Client: The target is a DNA-packaging protein from Paenibacillaceae, possibly one domain of it: MLDELKEYLRLDMDETGEDTFLSSLIIAAKSYIKTATGKEVDELNSLHKLALFMLCTHWYENRNTVIIGQPSKTLEYSLQSIMFQIEWSDTV

The starting nanobody, numbered sequentially, is: QVQLQESGGGLVQAGGSLRLSCTTSGRTSSIIVVSWFRQAPGEEREFVGAILRSDGDTDYADSVKGRFTISRDNAKNTFYLQMNSLKTEDTAVYYCAALARTGGNPFSTAWYWGQGTQVTVSS

The predicted pose of the binder on its target:
Amino acid sequence: MLDELKEYLRLDMDETGEDTFLSSLIIAAKSYIKTATGKEVDELNSLHKLALFMLCTHWYENRNTVIIGQPSKTLEYSLQSIMFQIEWSDTV
Amino acid sequence: QVQLQESGGGLVQAGGSLRLSCTTSGRTSSIIVVSWFRQAPGEEREFVGAILRSDGDTDYADSVKGRFTISRDNAKNTFYLQMNSLKTEDTAVYYCAALARTGGNPFSTAWYWGQGTQVTVSS
């Protein structure tokens, strides 16, 4: 999961100085998704991973700067749609 | 919406211990994770450790693992960083920060920062 997140963020794999921080964001995102959807994150489910990566990316990119603005409406809509699909996925 | 106030910094000899406090106020139930960071002069801010609000799960940077412990007092809305076996390289301004929800959609979140507290470890 961590290496996949680093690839998603386009980080250098040889740079390990933030690995523990990124791991803490993964744990927070798993907890967030479980609270929001009632479903545990399945690391083999590509939809679950996408939601996790989108959350982690948002939190990571905004950690070191003054918060300048809201995420784009397209990004908000996409994550809301993905979270809804996760919530209802077991009905299939 | 969330305010954070660090306290407990000071001067300590190498090998000593110090406990920092991060008192949170405002919409504290919106907090997802509290993290400690530190910054030495002329360096980038470095992650120290984090505690998940929901279950108290913790994680630490390798440089402090085994020496630093994060805990929470739910009744006081306060998070602690217990620093043991301090080294001169631990000298920095220490910040607590909270990642918290600010609204109803999944991306309505923000980081809130304290002002920092100085820790100086003398040899």
């Amino acid at each position: 999961m961590l290496d996949e997140l680093k690839e998603y963020l386009r980080l250098d794999m040889d740079e390990t100085g933030e690995d523990t921080f990124l791991s803490s964001l993964i744990i927070a995102a798993k907890s967030y998704i479980k609270t929001a959807t009632g479903k545990e994150v399945d690391e083999l489910n590509s939809l679950h991973k996408l939601a996790l990566f989108m959350l982690c990316t948002h939190w990571y990119e905004n950690r070191n700067t003054v918060i300048i603005g809201q995420p784009s409406k397209t990004l908000e809509y996409s994550l809301q749609s993905i979270m809804f699909q996760i919530e209802w996925s077991d009905t299939v | 919406q969330v305010q954070l106030q660090e306290s407990g910094g000071g001067l300590v000899q190498a090998g000593g211990s110090l406990r920092l406090s991060c008192t949170t106020s405002g919409r504290t139930s919106s907090i997802i994770v509290v993290s400690w960071f530190r910054q030495a002069p002329g360096e980038e801010r470095e992650f120290v450790g984090a505690i998940l609000r929901s279950d108290g799960d913790t994680d630490y940077a390798d440089s402090v693992k085994g020496r630093f412990t994060i805990s929470r007092d739910n009744a006081k809305n306060t998070f602690y960083l217990q620093m043991n076996s301090l080294k001169t390289e631990d000298t920095a301004v220490y910040y607590c920060a909270a990642l918290a929800r600010t609204g109803g959609n999944p991306f309505s979140t923000a980081w809130y920062w304290g002002q920092g507290t100085q820790v100086t470890v003398s040899s």

Consultant: All structures and outcomes here are computed, so experiments might show something different.

Client: What does the binder change T109V do in CDR3?

Consultant: Predicted binding is weaker. Thr109 hydrogen-bonds to target Trp59, and valine has a similar shape but no hydroxyl, which may explain the loss. The variant cannot be placed reliably on the target.

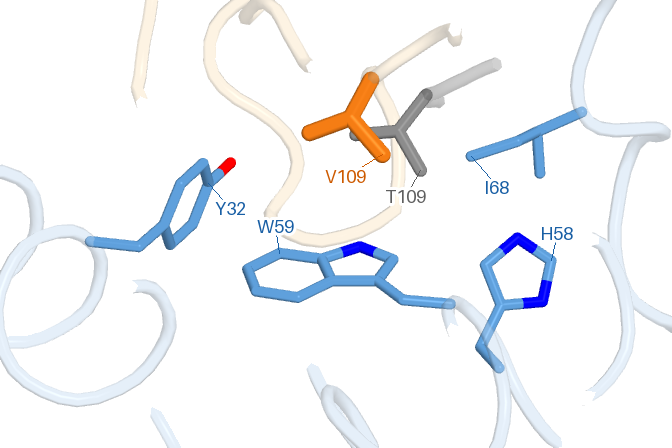
T109V is shown with the old side chain gray, the new one orange, and target Tyr32, His58 and Trp59 blue. Only one of the repeated predictions is pictured each time, with dashes for its possible hydrogen bonds; a bond that most other predictions lack is treated as absent in the text.

Client: And F107N, in the same loop?

Consultant: It ranks worse. Phe107 rests against target His58, Pro71, Leu75 and Leu79, a mostly greasy patch that probably suits small, polar asparagine poorly. The new contacts are uncertain.

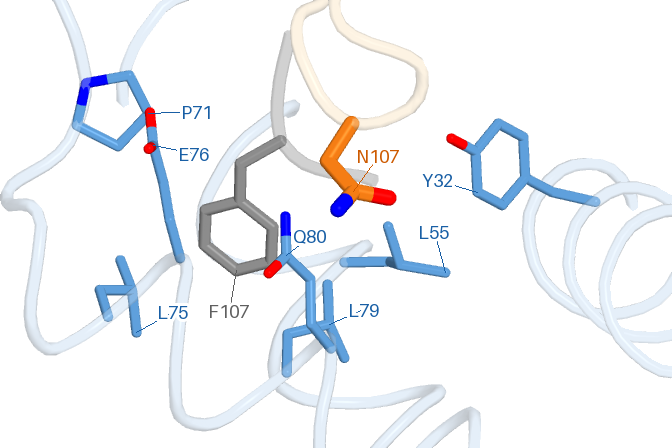
F107N is shown with target Pro71, Leu75 and Leu79.

Client: What about V33G, T102I, F107P and T109S together?

Consultant: Computed binding goes down, with no dependable structure. Binder Val33 and Thr102 have no consistent contacts to lose, so suspicion falls on positions 107 and 109, though this round cannot separate them.

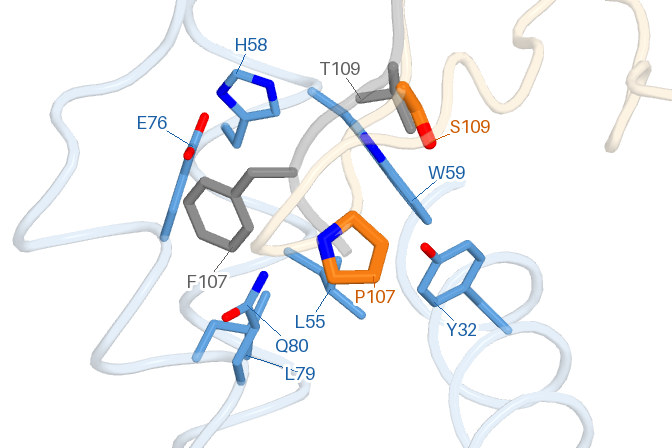
F107P and T109S appear with target His58, Trp59 and Leu79.

Client: How do L99Y, N105Y, F107N and W111D fare?

Consultant: The modelled interaction gets weaker, and its geometry is unclear. In the parent, Leu99 touches target Trp59, Asn105 touches Glu76, and Trp111 lies against Phe21, Leu25 and Arg63. Losing the binder's rings at 107 and 111 plausibly costs packing.

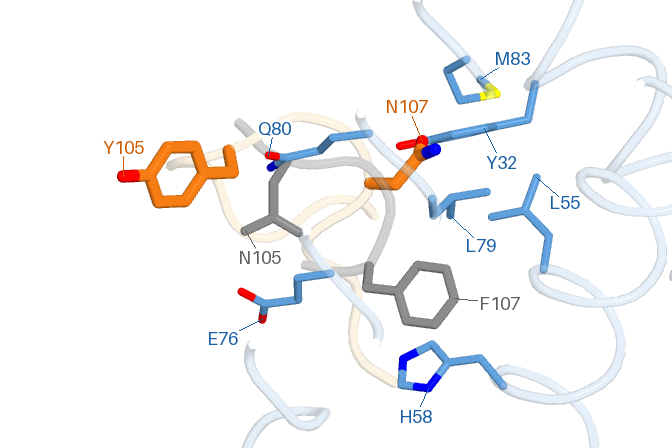
F107N and N105Y appear with target Glu76 and Leu79.

Client: And S54H, R101I, P106D and F107L?

Consultant: This set ranks worse. Binder Ser54 hydrogen-bonds to target Ser31, while binder Arg101 and Pro106 engage target Tyr32. Any of these contacts, or the Phe107 packing, could suffer, but no trustworthy structure shows which.

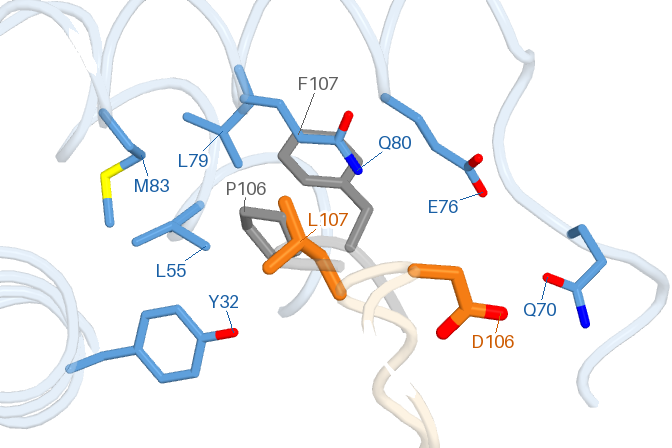
F107L and P106D are drawn with target Tyr32 and Leu79.

Client: What does T109S do alone?

Consultant: Predicted binding is weaker, with no clear placement. Serine keeps a hydroxyl that could reach target Trp59 but lacks threonine's methyl. Taken with valine, this suggests both groups matter.

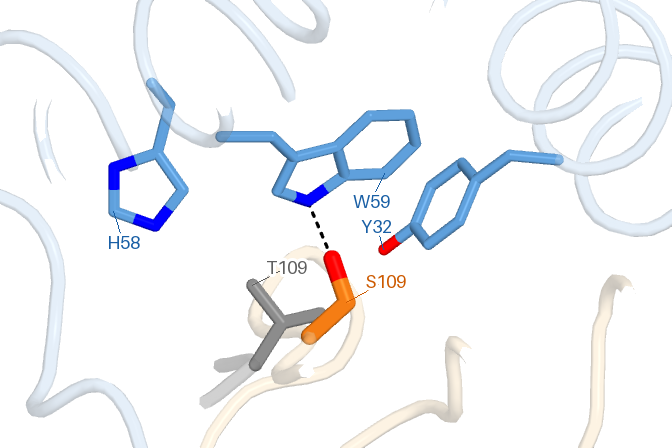
T109S is drawn with target Tyr32, His58 and Trp59.

Client: What about I32L, A50L, L99F and F107L?

Consultant: Computed binding goes down. The parent's Ile32 meets target Tyr32, and its Ala50 grazes target Ser24. Every replacement stays hydrophobic, so shape may be the issue, although the new arrangement is unresolved.

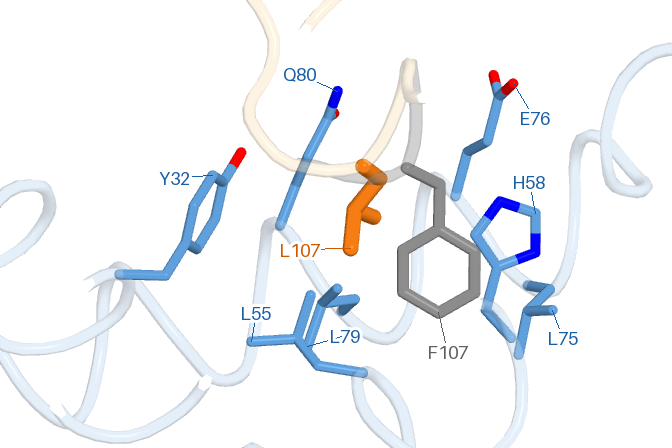
F107L appears with target His58, Leu75 and Leu79.

Client: And F107P by itself?

Consultant: It is expected to be a weaker binder. Proline removes the aromatic ring and constrains a backbone that hydrogen-bonds to target His58. Without a reliable placement, either explanation remains possible.

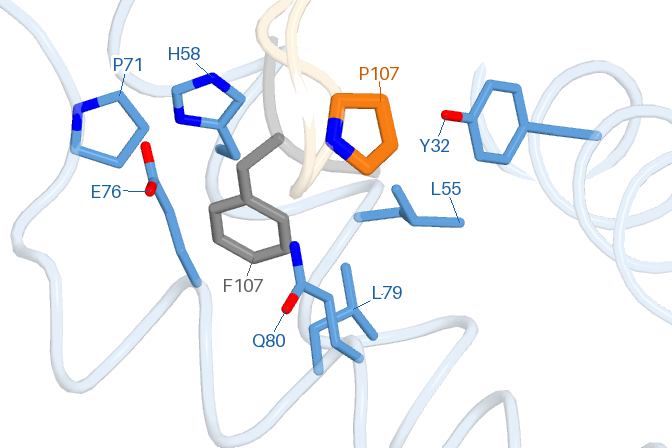
F107P is shown with target His58, Pro71 and Leu79.

Client: What happens with V33M in CDR1?

Consultant: Predicted binding is stronger, and this becomes the parent. Valine makes no lasting contact, whereas methionine reaches Ser24 and Ala28 on a target helix. Its length probably fills space above these small residues. CDR3 also sits differently in this parent, with Phe107 against target Gln80 and Met83.

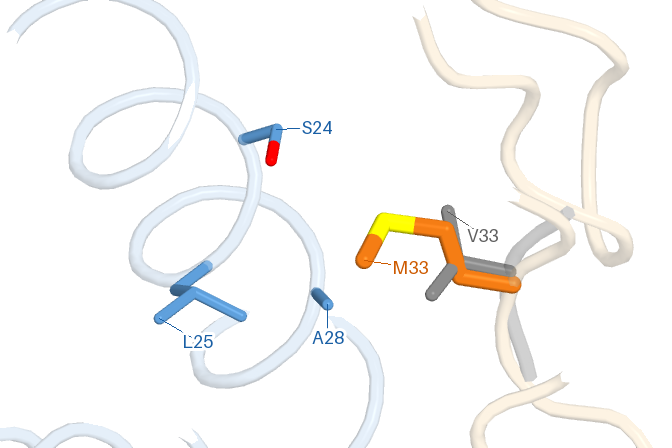
V33M is shown with target Ser24, Leu25 and Ala28.

Client: How about M33F, D57S, T109P and W111F?

Consultant: The modelled interaction gets far weaker, leaving no credible placement. Binder Thr109 and Trp111 both hydrogen-bond to target Trp59, and their replacements lack the side-chain donors. Binder Phe33 may also fit less readily than flexible methionine, while Asp57 only skims target Ile27. No single change can be blamed.

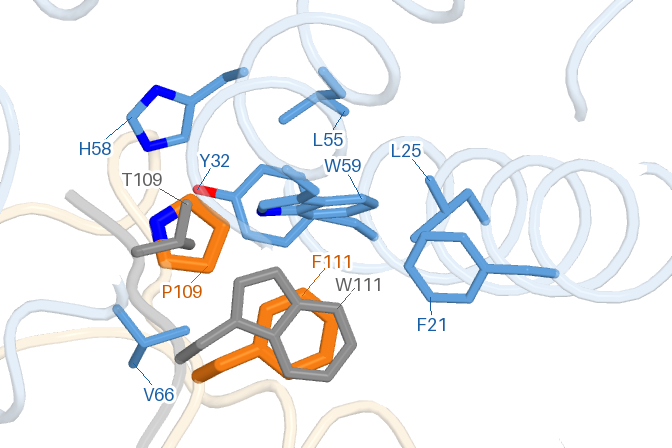
W111F and T109P appear with target Phe21, His58 and Trp59.

Client: What does N105R do?

Consultant: It ranks about the same, so the parent stays. Asparagine just brushes target Glu76, while arginine forms a salt bridge with it but also lies against the target's positive Lys73. That repulsion, plus lost hydrogen bonds to target Tyr32 and Glu76, may cancel the gain.

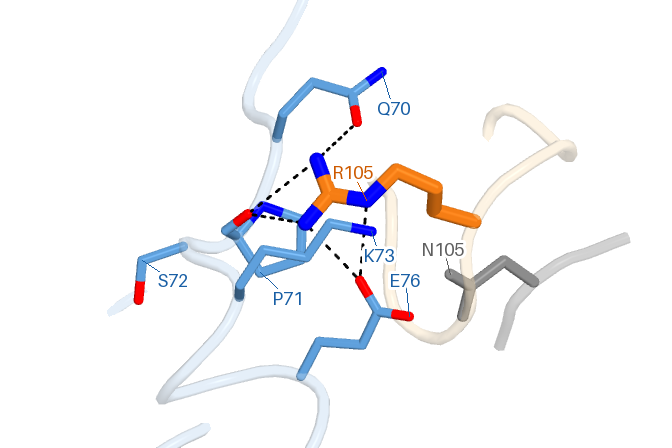
N105R is drawn with target Lys73 and Glu76.

Client: And I32V, D59P, S108E and A110L?

Consultant: Computed binding is essentially unchanged, and none is kept. Binder position 32 shifts from target Tyr32 to Ala28, and position 59 from target Thr20 to Ser24, while 110 stays marginal. New packing by binder Leu52 and Pro106 may offset lost hydrogen bonds to target Ser31, Tyr32 and Glu76.

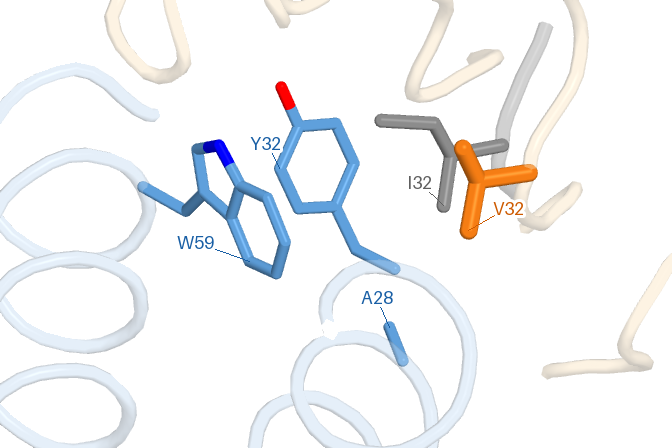
I32V is drawn with target Ala28, Tyr32 and Trp59.

Client: What comes of D59Y, P106R, F107Y and Y112D?

Consultant: The design ranks better, and all four carry forward. In CDR2, Tyr59 lies across target Ser24 and Ile27, whereas aspartate touches Thr20. Binder Arg106 forms a salt bridge with target Glu87. Binder Tyr107 hydrogen-bonds to that glutamate and adds packing against target Ala36 and Phe84, while position 112 loses contact with target Ile68. The credit belongs to the set.

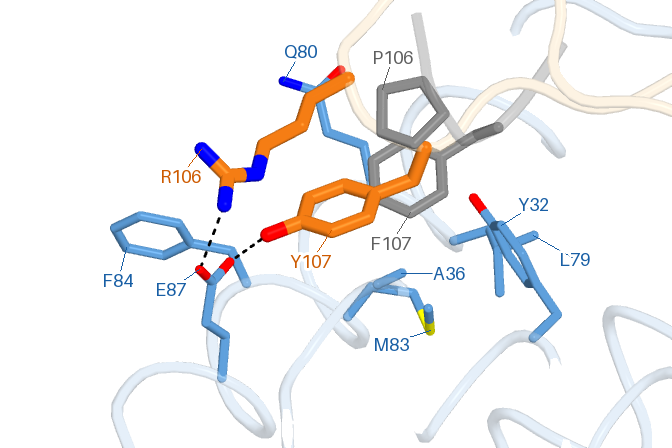
F107Y and P106R appear with target Ala36, Phe84 and Glu87.

Client: How does T109V fare on this parent?

Consultant: Predicted binding is far weaker. Valine still fits against target Tyr32 and Trp59, but a backbone hydrogen bond to Trp59 replaces threonine's side-chain bond to it and backbone bond to target His58. Packing alone apparently cannot substitute for the hydroxyl.

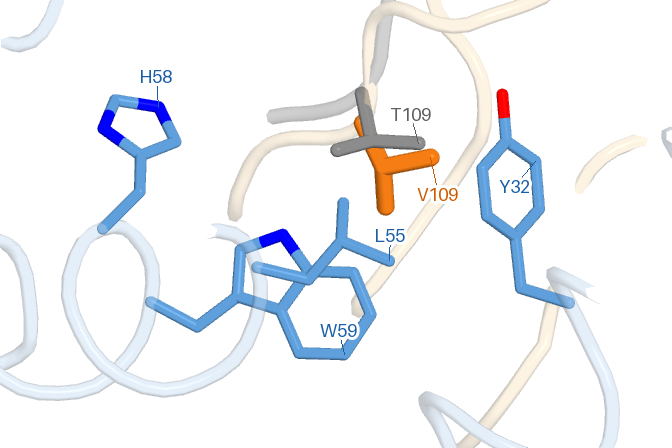
T109V is shown with target Tyr32, His58 and Trp59.

Client: And Y107F?

Consultant: Computed binding goes up, making this the parent. Phenylalanine keeps the packing on target Ala36, Gln80, Met83 and Phe84, and loses the hydrogen bond to Glu87. The contacts alone don't explain the gain; perhaps burying the hydroxyl costs more than its bond repays.

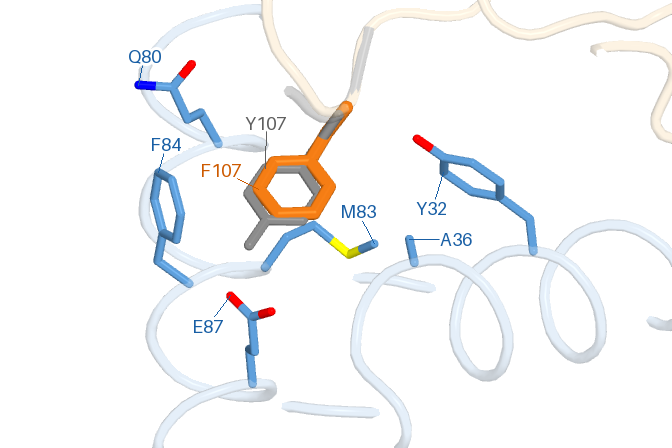
Y107F is shown with target Met83, Phe84 and Glu87.

Client: What about R106L?

Consultant: It ranks far worse, so arginine stays. Leucine touches target Ala36 and makes a backbone hydrogen bond to Tyr32, but gives up the Glu87 salt bridge and the bond to Ala36's backbone. Binder Asn105 also lets go of target Gln80. The charge pairing is probably important.

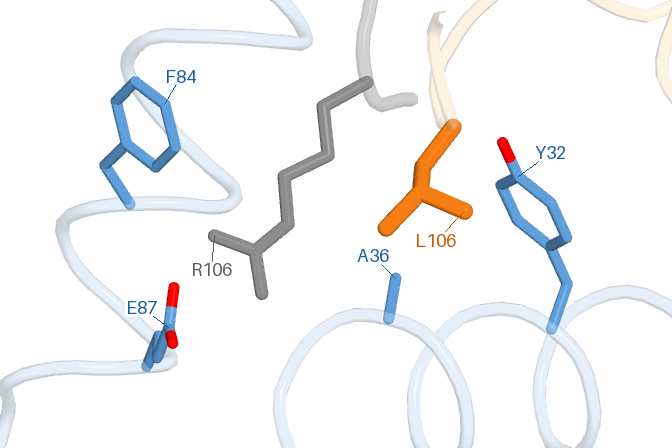
R106L is drawn with target Tyr32, Ala36 and Glu87.

Client: Which design is best overall?

Consultant: The one carrying V33M, D59Y, P106R and Y112D ranks far better than the start, with moderate confidence in its predicted interface. Its sequence is: QVQLQESGGGLVQAGGSLRLSCTTSGRTSSIIMVSWFRQAPGEEREFVGAILRSDGDTYYADSVKGRFTISRDNAKNTFYLQMNSLKTEDTAVYYCAALARTGGNRFSTAWDWGQGTQVTVSS

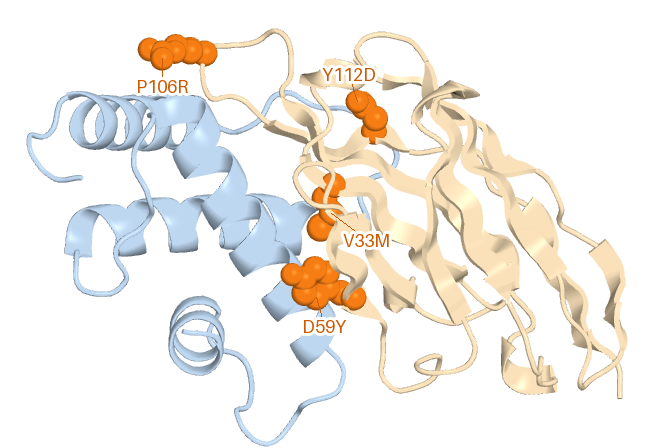
The whole complex shows the target in pale blue, the binder in pale orange and the changed side chains as orange spheres.

Client: What does this target want from a binder?

Consultant: In CDR3, the predictions favor a positive arginine at 106 facing target Glu87, phenylalanine at 107 against target Met83 and Phe84, and threonine at 109, which both packs against and hydrogen-bonds to target Trp59. In CDR1, they favor long, flexible methionine at 33 over target Ser24 and Ala28.

Binder Phe37, Phe47 and Trp111 gather around target Phe21, and binder Tyr59 covers target Ser24 and Ile27, though no round isolates these aromatics. The predictions argue against leucine at binder position 106, asparagine, proline or tyrosine at 107, and even such close substitutes as serine or valine at 109.